# Substitutions in a minibinder against a bacterial nucleotidyl transferase domain protein

The surface covered by this binder centres on a helix with exposed hydrophobic side chains at one end and charged ones farther along, bordered by a strand and loops carrying further charges. It belongs to a bacterial polymerase nucleotidyl transferase domain-containing protein, and the binder is a helical miniprotein of 90 residues. All structures and binding changes described here are computational predictions, not observations.

Target sequence: MMTNQAITQQIVDYFKTQPVVKVWIFGSYARGEENAQSDVDLLIQFDHSTPIGLFSFVRMHRELEERLGRKVDLVEEGTLRPAAAAAAAKDLKIIYERGA

Starting binder sequence: MLNLNDSPGFLRDLIRVLRRILERQGHPAAFRILRDAANEVLAKPYPSPRARHRAFAALVRAVRDEGRNPVARQIASDLYDEFAEILRQQ

Computed backbone of the complex, before any changes:
Amino acid sequence: MMTNQAITQQIVDYFKTQPVVKVWIFGSYARGEENAQSDVDLLIQFDHSTPIGLFSFVRMHRELEERLGRKVDLVEEGTLRPAAAAAAAKDLKIIYERGA
Amino acid sequence: MLNLNDSPGFLRDLIRVLRRILERQGHPAAFRILRDAANEVLAKPYPSPRARHRAFAALVRAVRDEGRNPVARQIASDLYDEFAEILRQQ
């Protein structure tokens, strides 16, 4: 089982190769409340010059889950319901930004 | 029936991802993603128009059945309505 630091590094390394400009982590991993069954919740800002379809989005989930050895929940920035967006905003942490 | 050539695990992962989209995202965003998915499904090669229709129907059914809430049922209905005319012309 990977440490939280190692998980973050794997996420960063993965998204460096993707059409993504920014990634946040939120939820139990951001709050330090995760357990072995917790999903890794990620908010993604895509590079909109390249459209992302559902099948590519699912493949992205699979590739990350293979790297991390745990379930991943990817959410596109700006698409959460108001209540979910408000909850996520309380614990959002930037973990990757292109060129930063 | 979304993709007869997909690996056995891909359909399971697609359904899981669809459930999470439906649970967390508002109707306009979820509908956009799923409308784009319907277009991807309809763009694939099929042996007949009926097989194409069945693949689309499988996507809509997965959305309706996996959402377990009124929003998911509305999105499934809206997808059917958006594409019904196109499917009849095949």
């Amino acid at each position: 089982m990977m440490t939280n630091q190692a998980i973050t590094q794997q996420i960063v390394d993965y998204f460096k190769t993707q059409p993504v400009v920014k990634v946040w982590i939120f939820g139990s991993y951001a709050r330090g409340e995760e357990n072995a069954q917790s999903d890794v919740d990620l908010l993604i800002q895509f590079d909109h010059s390249t459209p992302i379809g559902l099948f590519s989005f699912v493949r992205m989930h699979r590739e990350l889950e293979e790297r991390l050895g745990r379930k991943v929940d990817l959410v596109e920035e700006g698409t959460l319901r108001p209540a979910a967006a408000a909850a996520a905003a309380k614990d959002l942490k930037i973990i990757y930004e292109r060129g930063a | 029936m979304l993709n007869l050539n997909d690996s056995p695990g891909f359909l399971r992962d697609l359904i899981r991802v669809l459930r999470r989209i439906l649970e967390r995202q508002g109707h306009p965003a979820a509908f956009r993603i799923l409308r784009d998915a319907a277009n991807e499904v309809l763009a694939k090669p099929y042996p007949s128009p009926r097989a194409r229709h069945r693949a689309f129907a499988a996507l809509v059914r997965a959305v309706r059945d996996e959402g377990r809430n009124p929003v998911a049922r509305q999105i499934a209905s809206d997808l059917y309505d958006e594409f019904a005319e196109i499917l009849r012309q095949q």

In the starting design, binder helix 1 lays F10, L14 and V17 on the hydrophobic patch formed by target L54, F55, F57 and V58. Binder D13 pairs with target R62, R16 with target E65, and R24 with target D41 and D73. Helix 2 reaches the patch through A37, E40 and V41. Each variant is made from and compared with the baseline, the best design at that point. Residues belong to the binder unless marked as the target's.

## Helix 1 and the surrounding scaffold

Versus the baseline, a variant with F to L at position 10 and R to K at position 20 is predicted to bind about equally well. The smaller L10 keeps contact with target R62 but loses target F55 and V58, while K20 still rests on target D73 and adds a salt bridge to target D39. These helix 1 changes may offset each other, and neither is kept.

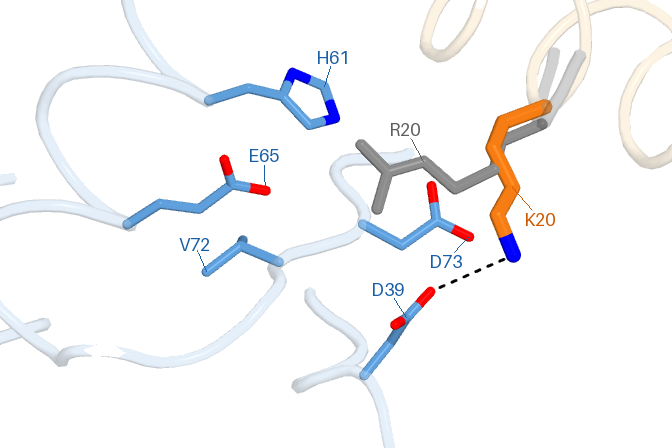
R to K at position 20 near target D39, H61, E65, V72 and D73, with the old side chain gray, the new one orange and target residues blue. Throughout, dashed lines are the polar contacts of just the one model drawn; the description keeps to bonds found in a majority of the models.

With Q to Y at position 25 and N to H at position 69, modelled affinity comes out far behind the baseline. Q25 hydrogen-bonds to target T79, whereas loop residue N69 has no lasting target contact. The variant cannot be placed reliably on the target. Tyrosine may be too bulky for this polar edge, but the two substitutions are not separated.

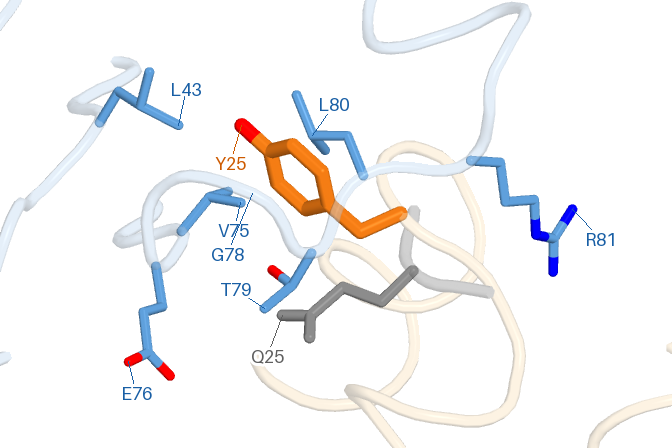
Q to Y at position 25, overlaid on the baseline pose near target E76, T79, L80 and R81.

As long as D to G at position 13 and I to K at position 33 are included, the binder is expected to underperform the baseline. Its docking becomes uncertain. Glycine cannot reproduce the D13 salt bridge to target R62 and may loosen helix 1, while lysine puts a charge where I33, in helix 2, grazes target L54.

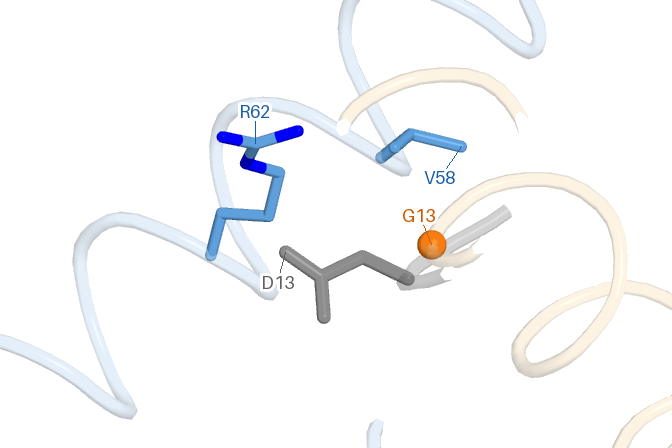
D to G at position 13, beside target V58 and R62.

Should the binder carry F to Y at position 10 and V to M at position 41, its predicted affinity falls. Both original residues lie against target F55, and the variant has no dependable pose. An added hydroxyl or a longer side chain could fit this hydrophobic surface poorly.

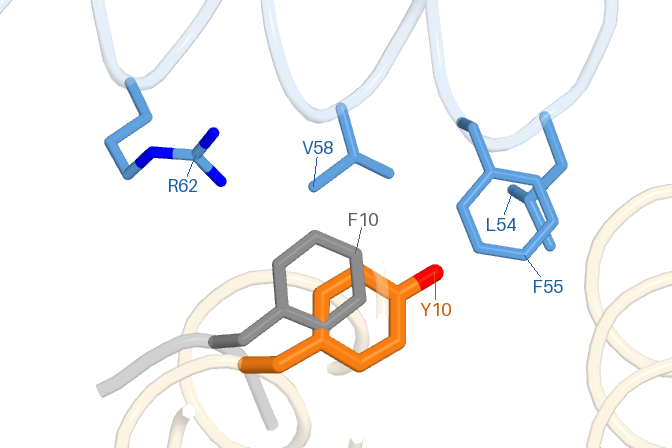
F to Y at position 10, beside target L54, F55, V58 and R62.

Versus the baseline, F to Y at position 10 combined with L to V at position 18 is modelled to bind worse. L18 only brushes target L54, and the variant's placement is unresolved. Tyrosine is common to this variant and the previous one, which suggests a cost for burying its hydroxyl, although it is not tested alone.

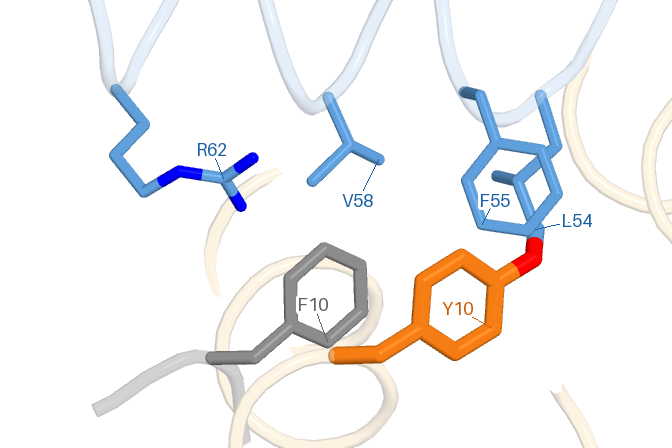
F to Y at position 10 in this variant, with target L54, F55, V58 and R62.

The computed affinity of the variant with F to L at position 83 comes out behind the baseline. F83, in helix 4, makes no consistent target contact, and the variant gives no trustworthy pose, so contacts do not explain the loss.

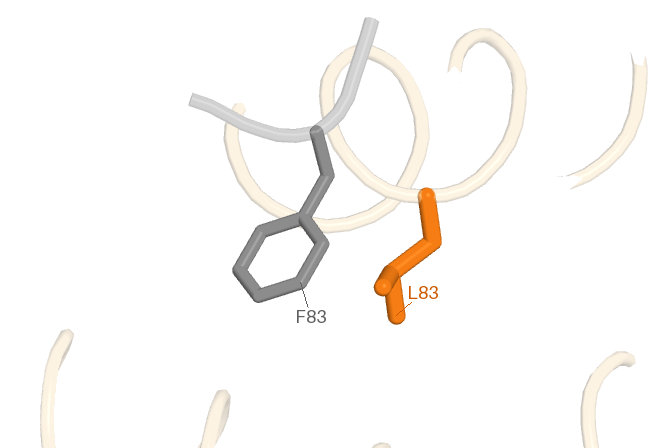
F to L at position 83, with no target residue near enough to be drawn.

## Around target L54 and F57

With I to R at position 21 and P to A at position 47 included, the binder is predicted to outbind the baseline, and this variant replaces it. I21 skims target L54, R21 skims both target L54 and F57, and loop position 47 stays out of steady contact. The larger change is a shift in pose: L2 reaches target F55, the G9 backbone hydrogen-bonds to target R62, and L79 in helix 4 meets target L54. Some contacts lapse, including that of F10 with target R62.

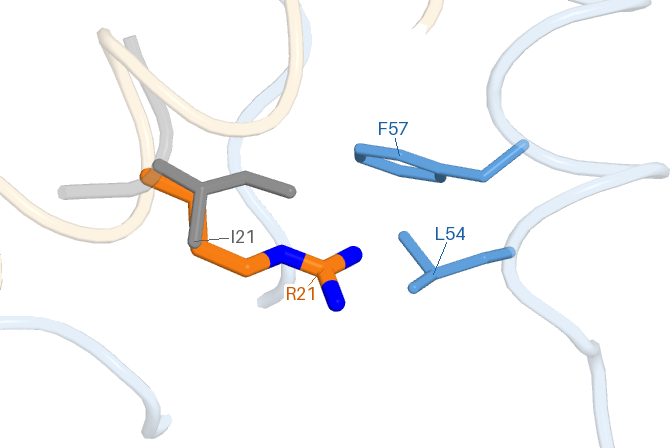
I to R at position 21, beside target L54 and F57.

Should the new baseline carry the reversal, R to I at position 21, its modelled affinity falls. I21 holds no steady contact, and the pose shifts again, with L79 leaving target L54 and E82 leaving target G53 and the target L54 backbone. Because A47 remains, this isolates a benefit of R21, which is kept. With so little direct contact, arginine probably acts by favoring the pose that engages helix 4.

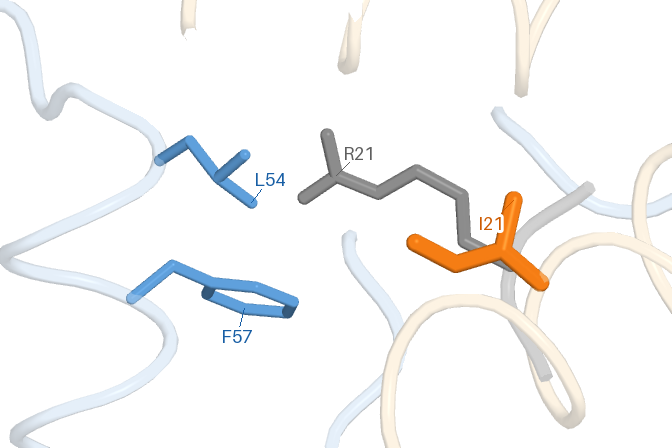
R to I at position 21, beside target L54 and F57.

## The target helix from G53 to R62

Versus the baseline, G to Y at position 26 with E to I at position 82 is predicted to bind far worse. Loop residue G26 lies at the fringe of target R81, while E82 hydrogen-bonds to the backbone of target L54 and F55. A carboxylate suits the free amide groups at the start of a helix, and isoleucine cannot bond to them. This may contribute to the loss, though the variant has no reliable pose.

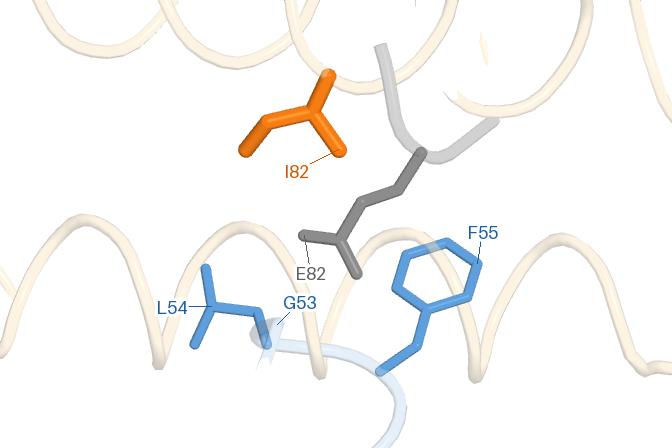
E to I at position 82, overlaid on the baseline pose near target G53, L54 and F55.

When G to E at position 9 accompanies E to I at position 82, computed affinity comes out far behind the baseline. Placement is again uncertain. Besides the missing E82 carboxylate, a side chain at position 9 may crowd the spot where the helix 1 backbone bonds to target R62.

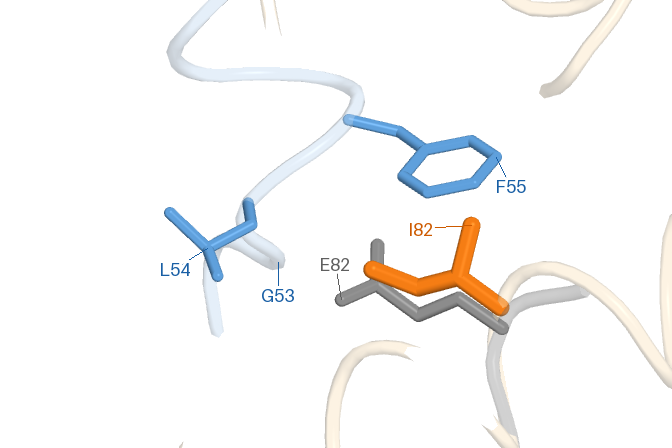
E to I at position 82 in this variant, superimposed on the baseline pose with target G53, L54 and F55.

With F to L at position 83 included in the present background, the binder is expected to outbind the baseline, and the substitution is carried forward. Position 83 now lies against target F55 with either side chain, and in the variant F10 regains target R62. Leucine may fit more easily beside the target's aromatic ring. The opposite result in the starting design suggests that the value of this substitution depends on the pose.

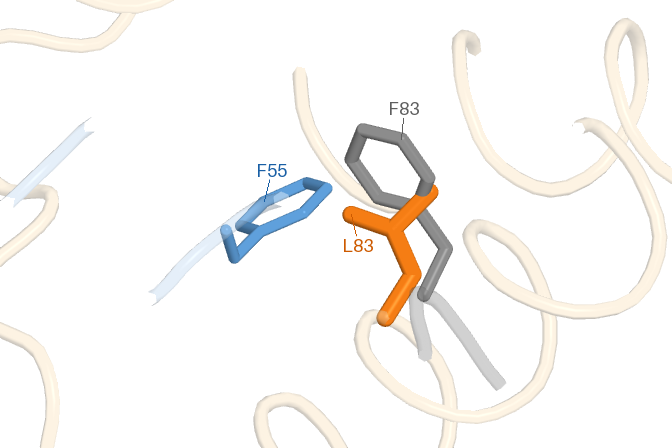
F to L at position 83, beside target F55.

Should the binder carry G to D at position 9 and L to W at position 14, its predicted affinity falls sharply. D9 loses the backbone hydrogen bond to target R62, whereas W14 keeps target L54 and V58 and adds target F55. Extra contact thus need not mean a better fit. Both variants with an acidic residue at position 9 fare badly, but each has a second substitution, and here the bulky tryptophan could also be responsible.

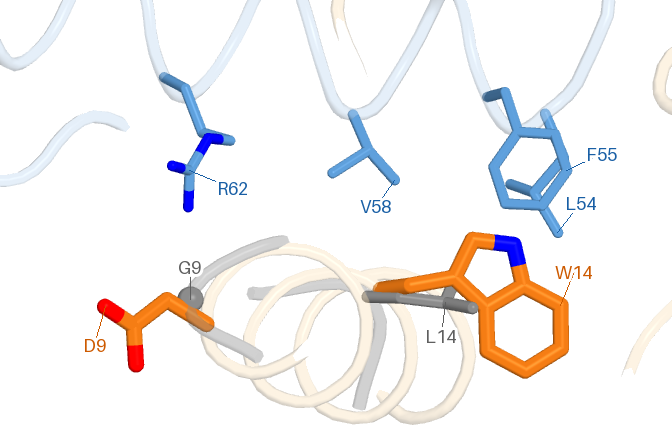
L to W at position 14 and G to D at position 9, with target L54, F55, V58 and R62.

Versus the baseline, L to V at position 2 with H to W at position 53 is modelled to bind far better, and both are kept. Loop residue V2 retains target F55 but gives up target R59. In helix 3, W53 reaches target F55, where histidine has no stable contact. Fuller burial of that ring is a plausible cause, although neither substitution is isolated.

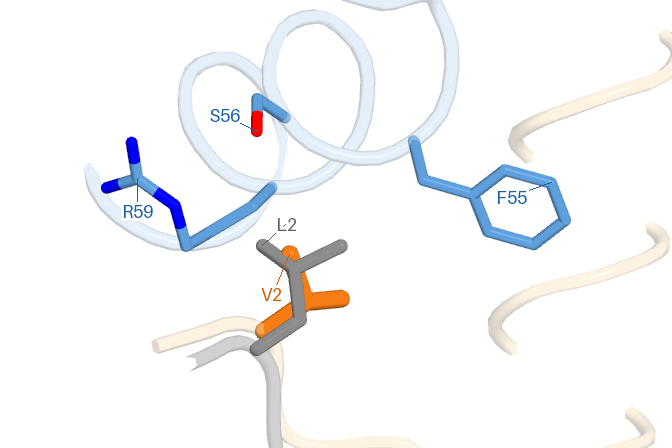
L to V at position 2, beside target F55, S56 and R59.

## Polar contacts around the hydrophobic patch

The predicted affinity of the variant with D to W at position 6 and E to H at position 82 comes out far behind the baseline. Loop residue D6 forms a salt bridge with target R62, and E82 now bonds to the backbone of target L54, F55 and S56 and to the target S56 side chain. Neither replacement maintains a target contact, so the loss of either carboxylate could matter.

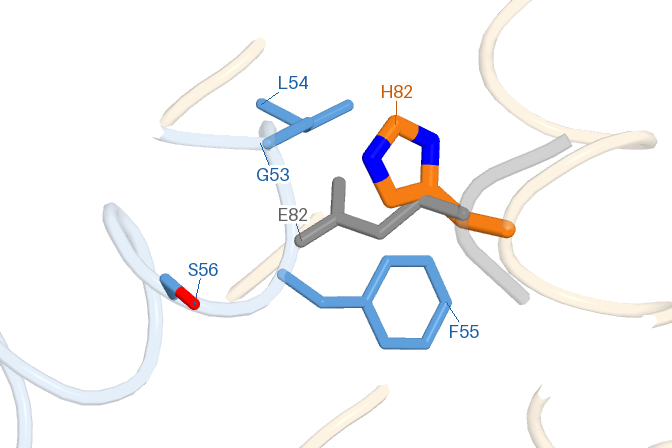
E to H at position 82, beside target G53, L54, F55 and S56.

As long as R to H at position 24 is included, the binder is expected to underperform the baseline. The salt bridge from helix 1 to target D73 disappears, and H24 only grazes target R81. Histidine, shorter and mostly uncharged, is probably a poor partner for the aspartate, and closer contact between R21 and target F57 does not make up for it.

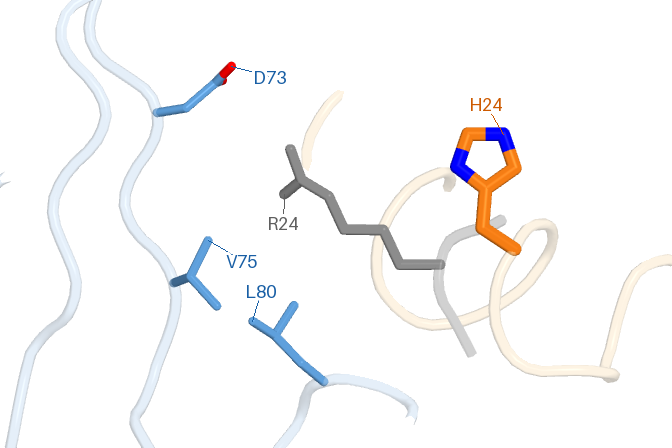
R to H at position 24, beside target D73, V75 and L80.

Should the binder carry Q to W at position 25 and E to Y at position 82, its computed affinity falls steeply, and no pose is well defined. In this baseline Q25 has only marginal contact with target T79 and R81. Loss of the E82 hydrogen bonds therefore seems the likelier cause, though bulk at position 25 may add to it.

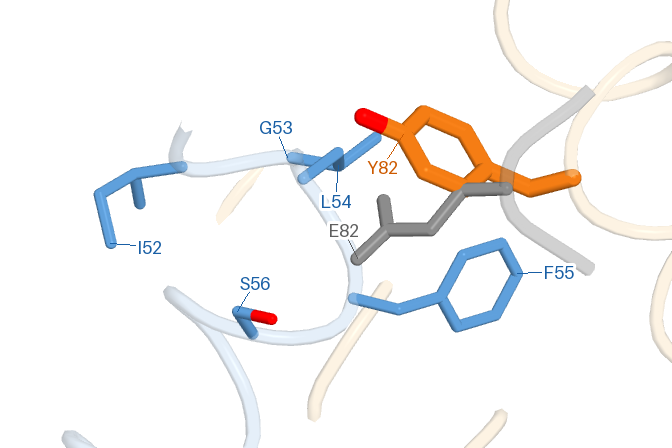
E to Y at position 82, beside target I52, G53, L54, F55 and S56.

## The interface as a whole

The best design of the series carries V2, R21, A47, W53 and L83. It is predicted to bind far better than the start, with a confidently modelled interface.

Final binder sequence: MVNLNDSPGFLRDLIRVLRRRLERQGHPAAFRILRDAANEVLAKPYASPRARWRAFAALVRAVRDEGRNPVARQIASDLYDELAEILRQQ

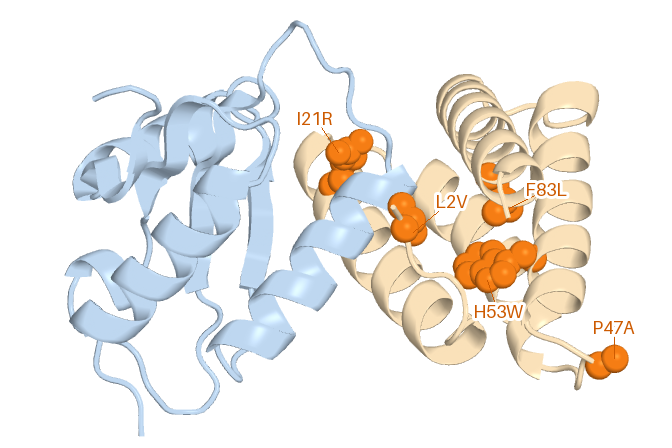
The final complex, with the target pale blue, the binder pale orange and side chains that differ from the start as orange spheres.

The predictions favor a hydrophobic enclosure for target F55, built from V2, L4, F10, W53, F56, L79, L83 and I86, with L14, V17 and L18 covering the rest of the patch. They also favor arginine at position 21, apparently for the pose that lets glutamate at position 82 cap the start of the target helix. Complementary charges line the rim: D6 and D13 face target R62, R16 faces target E65, R20 faces target D39 and D73, and R24 also pairs with target D73.

In this pose, single substitutions argue against isoleucine at position 21, histidine at 24 and phenylalanine at 83. Paired substitutions argue, less directly, against replacing E82, which always accompanies a large predicted loss. With the same reservation, they disfavor removing the acidic partners of target R62, or placing an acidic residue at position 9, tyrosine at 10 or a large aromatic at 25.